Side-chain substitutions in a nanobody against an Aspergillus chitin-binding domain protein

A helical surface rich in glutamates poses a chemical problem for a binder: it must cover the nonpolar parts of those side chains while leaving their charged tips paired or in water. The site considered here, on a chitin-binding type-2 domain-containing protein from Aspergillus, is such a surface, with an arginine and some aromatic and aliphatic residues mixed in. All structures and binding effects below are computed estimates that only experiments could confirm.

Target sequence: MPGSAQPIMGLTASPGHADATTNFQSQNDRSGGCTQPPPNNCDFYKQCLESRYHCGPSGYPIGFGQTFCEKSLVWRSKMSTSGQEWITKTMLCLQEELVPFANGSESQTCSELKQYALGTHAECYVRSGVCTLPIEDWGKILEIVGPALISAPENFKSAFETAGDCLKLYFWLLGKVFHGSTSSLD

Starting nanobody (VHH, 120 residues): QLQLVESGGGLVQPGGSLRLSCEASGFTVKLFYMGWYRQAPGKQRELVAYITRSGSTNYADSVKGRFTISRDNAKNTVYLQMNSLRPEDTAIYYCAKIFSHRGEIAAFYWGKGTPVTVSS

In silico complex, binder last:
């Protein structure tokens, strides 16, 4: 069983501000992991999202969120030091963006959850530093992000073009994922 | 294809009003934070206002009480009502799809912008 099972309650007694979950108040928070997901852990998607939404294996929680997270754990130790940091930051970014949906403070259909959640992937990747990762990490990045790129290529285009220093990686990923069909992503 | 198209800019006298519109396509605005940024000549682009998924709004101090951000989910459109305009509001105004993480706000997609000039 990977990672820690539960966050420690002292970690949420934030300094100066009562807690970052004031706008997330949930009557049915089932565990601290659904409000403060622990690092390098994938329990959030099944325990906090799929248990609430039941979107099935093709829905976001299982088909995309869980899949990204498990691939991230598989490849993490084979990445550079900066790549490992990117993995940890990205996994947290993706899960934290979905806390309001997991604790019921925001409600969406499975289709709307998928659109929102896939829309956060490229932005989380860029904010966590994907654009500056060394070329040795690019093959692992492809394995991890490929499904999200295939499912929502427009999100990648917008986020990676805005970042400015991501264009080499972006076009490399496109070439590997869509070789022979790059016109559809112009 | 993701697209943000701003309109409604123009020339207006100080004290006047303008309403900017931003039509989005390729995504559903209600699912995301959306915002307006502006860039005056020779200045950095700055956040003016944003609206959250729940509809809560936030404003830069320089525009509080004068500007109102809103959205029409049926039209997939975000608005910026600008009242009591000042010469300092002269800028190109950009609609943006916003990412918010751990309280940090950043825009990762921008429209082409709509120019606003406030002068007598």
């Amino acid at each position: 069983m990977p990672g820690s099972a539960q966050p420690i309650m002292g970690l949420t007694a934030s300094p100066g501000h009562a807690d970052a979950t004031t706008n997330f108040q949930s009557q049915n928070d089932r565990s601290g992991g659904c409000t403060q997901p622990p690092p390098n852990n994938c329990d959030f998607y099944k325990q906090c999202l799929e248990s609430r939404y039941h979107c099935g294996p093709s829905g976001y929680p299982i088909g995309f969120g869980q899949t990204f997270c498990e691939k991230s754990l598989v490849w993490r130790s084979k990445m550079s030091t900066s790549g490992q940091e990117w993995i940890t930051k990205t996994m947290l970014c993706l899960q934290e963006e979905l806390v309001p949906f997991a604790n019921g403070s925001e409600s969406q259909t499975c289709s709307e959850l998928k659109q929102y959640a896939l829309g956060t992937h490229a932005e989380c990747y860029v904010r966590s530093g994907v654009c500056t990762l060394p070329i040795e990490d690019w093959g692992k990045i492809l394995e991890i992000v490929g499904p999200a790129l295939i499912s929502a290529p427009e999100n990648f285009k917008s986020a990676f073009e805005t970042a400015g220093d991501c264009l080499k990686l972006y076009f490399w990923l496109l070439g590997k994922v869509f070789h022979g069909s790059t016109s559809s992503l112009d | 294809q993701l697209q943000l198209v701003e309109s409604g800019g123009g020339l207006v006298q100080p004290g006047g009003s303008l309403r900017l519109s931003c039509e989005a396509s390729g995504f559903t605005v209600k699912l995301f934070y959306m915002g307006w940024y502006r860039q005056a000549p020779g200045k950095q682009r700055e956040l003016v206002a944003y609206i959250t998924r729940s509809g809560s709004t936030n404003y830069a101090d320089s525009v509080k009480g004068r500007f109102t951000i809103s959205r029409d989910n049926a039209k997939n459109t975000v608005y910026l009502q600008m009242n009591s305009l000042r010469p300092e509001d002269t800028a190109i105004y950009y609609c943006a799809k916003i990412f918010s993480h751990r309280g940090e706000i950043a825009a990762f997609y921008w429209g082409k912008g709509t120019p606003v000039t406030v002068s007598s």

Numbering runs sequentially along each chain and follows no antibody scheme. In the starting model, the binder's CDR1 loop lies against target Glu112, Gln115 and Tyr116, and CDR2 reaches Glu106. CDR3 covers helical residues from Cys93 to Glu97 and from Thr120 to Arg127. Each step makes one substitution in the incumbent, the best design so far, and is judged against it.

In step 1, the binder is given His101 to Met and will likely bind the target worse. This CDR3 histidine rests against target Cys93, Glu96 and Arg127, whereas the methionine variant has no reliable placement on the target. Methionine lacks the ring and its hydrogen-bonding nitrogens, but it is unclear which loss matters. His101 stays.

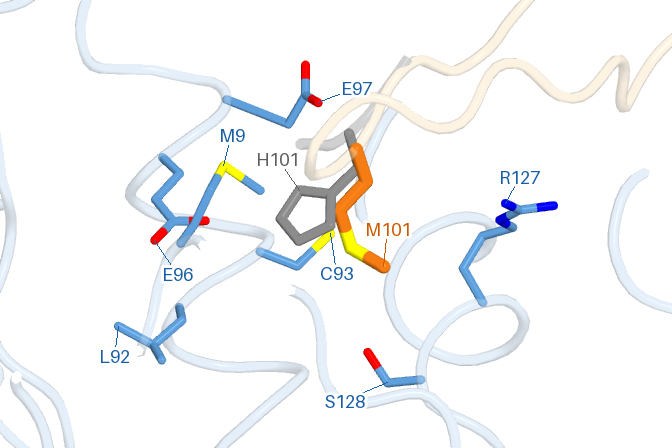
His101 to Met near target Cys93, Glu96 and Arg127, with the old side chain in gray, the new one in orange and target residues in blue. In every panel, a dashed line is a polar contact in that particular model; the text counts only contacts that most of the models share.

When Arg102 to Tyr is introduced in step 2, the predicted complex is far weaker. The CDR3 arginine forms a salt bridge with target Glu96, and with tyrosine the model cannot settle on a binding geometry. A neutral phenol cannot replace an ion pair, which probably accounts for the loss. The incumbent is kept.

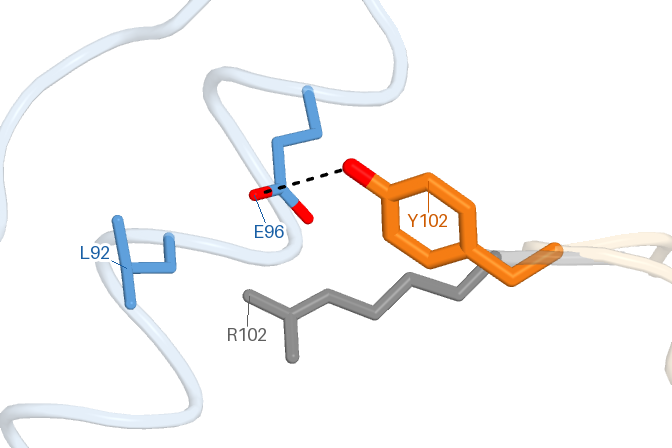
Arg102 to Tyr, with target Leu92 and Glu96.

For step 3, our model estimates that His101 to Asp leaves binding about the same. The histidine's packing against target Cys93, Glu96 and Arg127 gives way to a carboxylate near the similarly charged Glu96. That looks unfavorable, so the contacts do not explain why it is tolerated. With no gain, the substitution is not adopted.

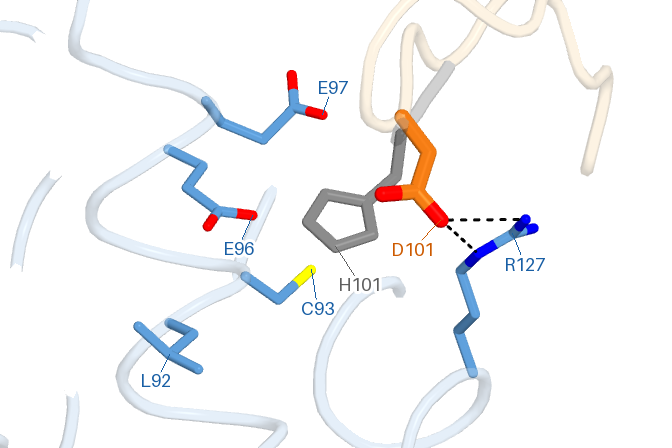
His101 to Asp among target Leu92, Cys93, Glu96, Glu97 and Arg127.

Predicted binding after Lys97 to Glu, in step 4, is greatly reduced. Binder Lys97, at the base of CDR3, only grazes target Asn155, and the variant's position on the target is uncertain. So slight a contact hardly explains the drop. Reversing the charge may repel the acidic surface or disturb the loop's support. Lys97 is retained.

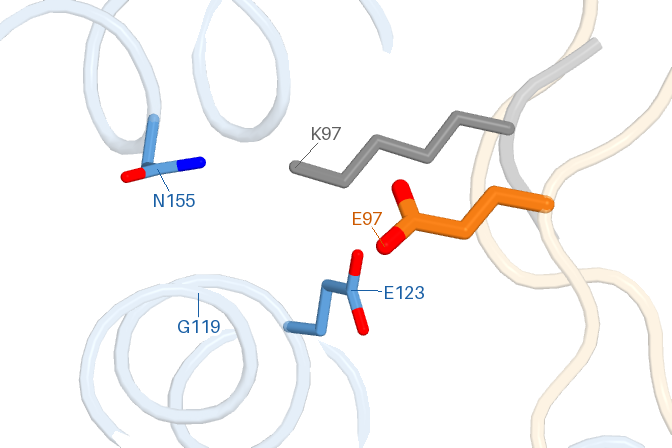
Binder Lys97 to Glu, with target Gly119, Glu123 and Asn155.

As for Leu31 to Tyr in step 5, the nanobody is expected to bind far worse. The CDR1 leucine lies against target Glu112 and Gln115, while the tyrosine variant yields no dependable model of the complex. The larger, hydroxyl-tipped ring may fit poorly where a compact hydrocarbon sits well. The substitution is dropped.

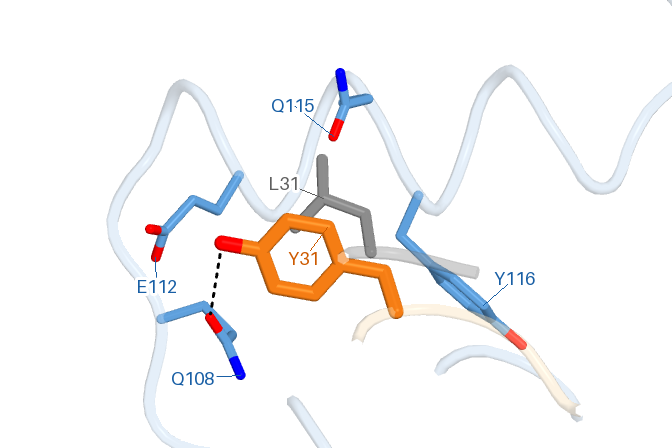
Leu31 to Tyr, facing target Gln108, Glu112, Gln115 and Tyr116.

When you put Leu31 to His into the binder in step 6, computed affinity falls steeply. No trustworthy arrangement replaces the leucine's contacts with target Glu112 and Gln115. Histidine is smaller than tyrosine but still flat and polar, which suggests that shape or polarity matters as well as bulk. The incumbent stands.

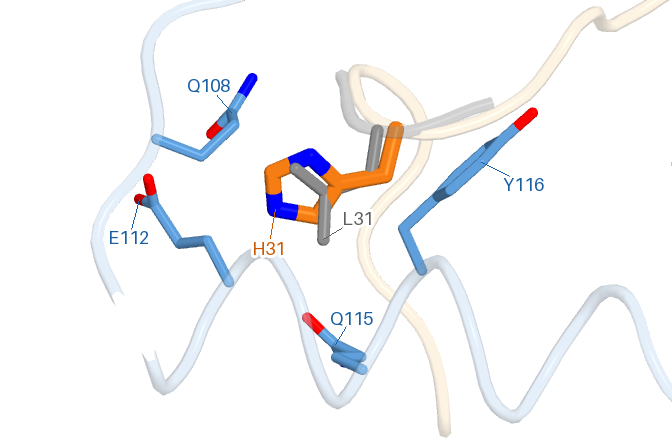
Leu31 to His beside target Glu112, Gln115 and Tyr116.

If the binder is given Leu31 to Asp, as in step 7, it will likely bind far worse. The variant cannot be placed with confidence. Aspartate branches much as leucine does, but it would put a negative charge where the leucine meets target Glu112, plausibly adding repulsion to the loss of nonpolar contact. Leu31 stays.

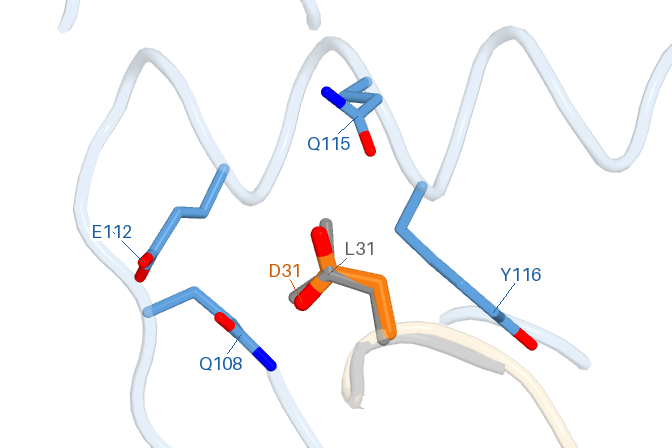
Leu31 to Asp, with the variant laid onto the earlier design's pose near target Glu112, Gln115 and Tyr116.

When His101 to Gln is introduced in step 8, the modelled complex is weaker. Glutamine can mimic some of histidine's hydrogen bonding, but no clear binding mode emerges to show it taking over the contacts with target Cys93, Glu96 and Arg127. Polarity alone appears insufficient here. The starting design remains the incumbent.

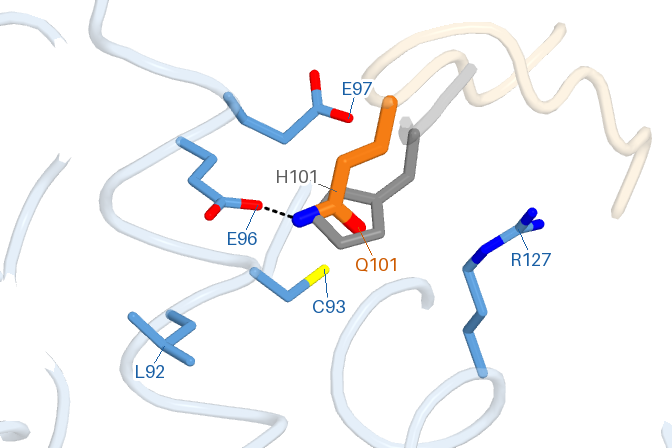
His101 to Gln, with target Leu92, Cys93, Glu96, Glu97 and Arg127.

In step 9, our model estimates that Ser100 to Glu boosts binding. The CDR3 serine makes only marginal contact with target Glu97, and the new glutamate brings a like charge near that residue, which does not explain a gain. The binder also shifts on the target, so the benefit may lie in the altered overall fit. The Glu100 variant becomes the incumbent.

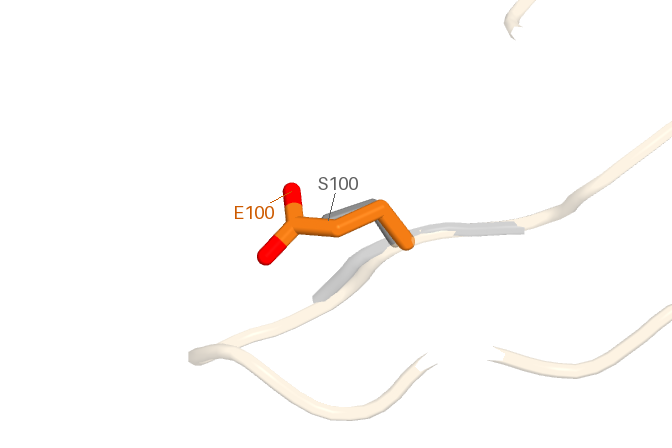
Ser100 to Glu, with no target residue close enough to be drawn.

Computed binding after Leu31 to Asn, in step 10, is sharply reduced. In the incumbent the leucine still touches target Glu112 and Gln115, while the asparagine variant has no well-defined placement. Asparagine is neutral and close to leucine in size, so the result points to a need for nonpolar character. The substitution is discarded.

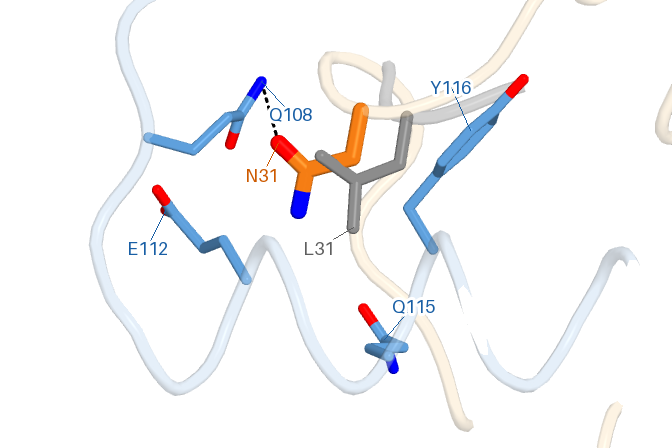
Leu31 to Asn near target Gln108, Glu112, Gln115 and Tyr116.

As for His101 to Asn in step 11, the design ends up binding far worse in the prediction. With Glu100 present, the histidine contacts target Cys93, Glu96 and Arg127 and hydrogen-bonds to Glu96 and Glu97. The asparagine variant gives no reliable geometry. It may lose those interactions, though short reach cannot be the whole reason, since the similarly sized aspartate is tolerated in the starting design. The incumbent is unchanged.

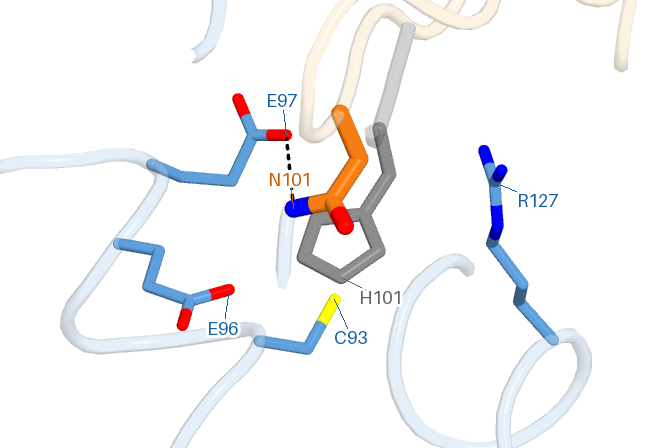
His101 to Asn, with target Cys93, Glu96, Glu97 and Arg127.

When Thr28 to Ile is introduced in step 12, the predicted complex is tighter. This CDR1 position keeps its backbone hydrogen bond to target Gln115 and trades the threonine's side-chain hydrogen bond for packing against the same residue. The binder shifts as well: its Phe108 gains contact with target Val126, and its His101 loses the hydrogen bond to target Glu97. Isoleucine keeps threonine's branching and adds nonpolar surface, so the gain may come from local packing, the shift or both. Ile28 is carried forward with Glu100.

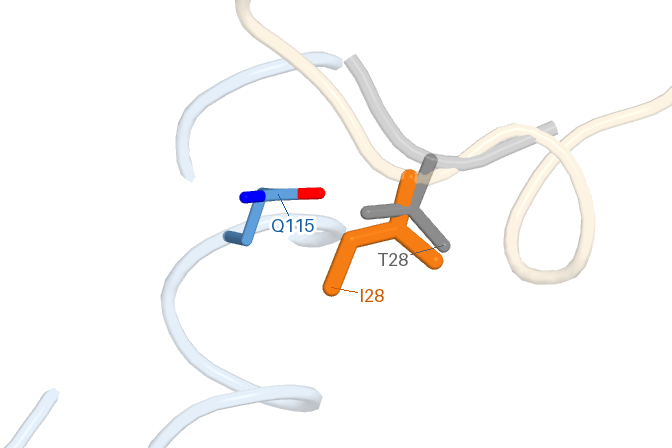
Thr28 to Ile beside target Gln115.

In step 13, Arg102 to Tyr is tried on this newer incumbent, and our model estimates that it diminishes binding. The tyrosine leans against target Glu96 where the arginine forms a salt bridge. Binder His101 gains packing with target Glu96 and a hydrogen bond to Glu97, while the binder's framework Leu2 loses contact with target Asn155. The new contacts apparently do not repay the missing ion pair, and Arg102 stays.

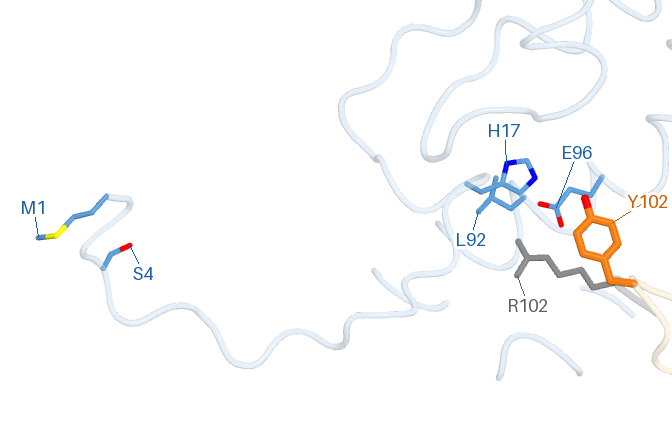
Arg102 to Tyr, with target Met1, Ser4, His17, Leu92 and Glu96.

When you put His101 to Trp into the binder in step 14, predicted affinity rises. The incumbent's histidine sits against target Cys93 and Glu97 and hydrogen-bonds to Glu96. Tryptophan keeps these contacts and also reaches target Arg127. The indole probably helps by retaining a ring NH donor while offering a broader face, a kind of surface that suits arginine. Trp101 joins the incumbent.

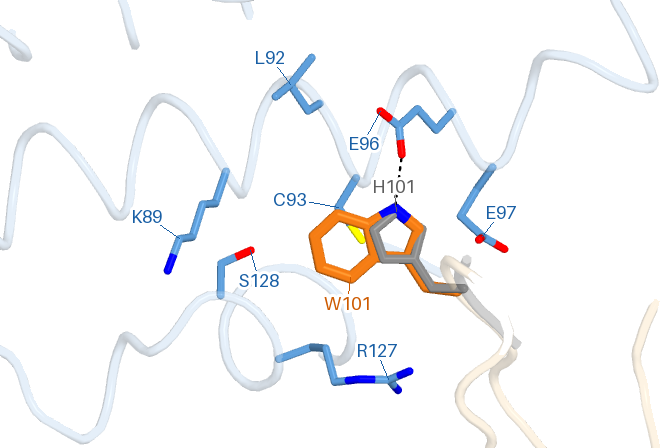
His101 to Trp among target Cys93, Glu96, Glu97, Arg127 and their neighbors.

If the binder is given Ser54 to Asp, in step 15, it will likely bind about as well as before. Neither residue at this CDR2 position makes lasting contact with the target, so the added charge presumably stays in water. Ser54 is kept.

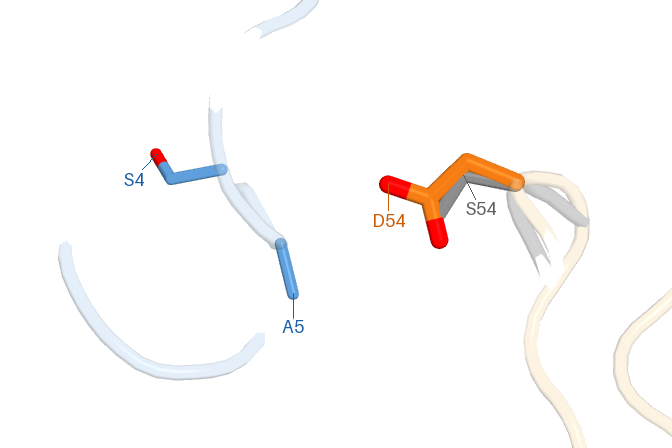
Ser54 to Asp, with the old binder laid onto the new pose near target Ser4 and Ala5.

The best design overall combines Thr28 to Ile, Ser100 to Glu and His101 to Trp. It is predicted to bind far better than the start, with moderate confidence in the modelled interface.

Final sequence: QLQLVESGGGLVQPGGSLRLSCEASGFIVKLFYMGWYRQAPGKQRELVAYITRSGSTNYADSVKGRFTISRDNAKNTVYLQMNSLRPEDTAIYYCAKIFEWRGEIAAFYWGKGTPVTVSS

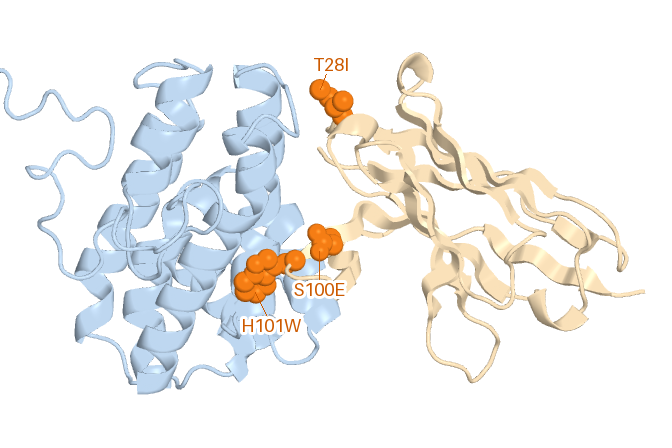
The whole final complex, with the target in pale blue, the binder in pale orange and the side chains that differ from the start as orange spheres.

The predictions favor a binder that combines close packing on this target's helices with well-placed ion pairs. In CDR1, that means aliphatic side chains: Ile28 against target Gln115, and Leu31 against Glu112 and Gln115. In CDR3, it means Arg102 paired with target Glu96, and Trp101 covering Cys93, Glu97 and Arg127 while hydrogen-bonding to Glu96. Binder Lys97 and Glu100 are also favored, although their direct contacts do not show why.

Other binder positions carry much of the modelled interface but are not varied here. Lys30, Arg53 and Glu104 form salt bridges with target Glu112, Glu106 and Arg127, respectively. The binder's aromatic residues supply broad packing, with Phe32 on target Tyr116, Phe99 between the helices bearing Cys93 and Cys124, and Phe108 and Tyr109 across Val126, Ser158 and their neighbors.

The predictions argue against polar or charged replacements for binder Leu31, including tyrosine and histidine, against glutamate at 97 and against tyrosine at 102. Methionine, glutamine and asparagine are disfavored at 101, while aspartate at 101 or 54 brings no expected benefit. An added acid can help, hurt or do nothing in these models, so charge is best judged position by position, even against so acidic a site.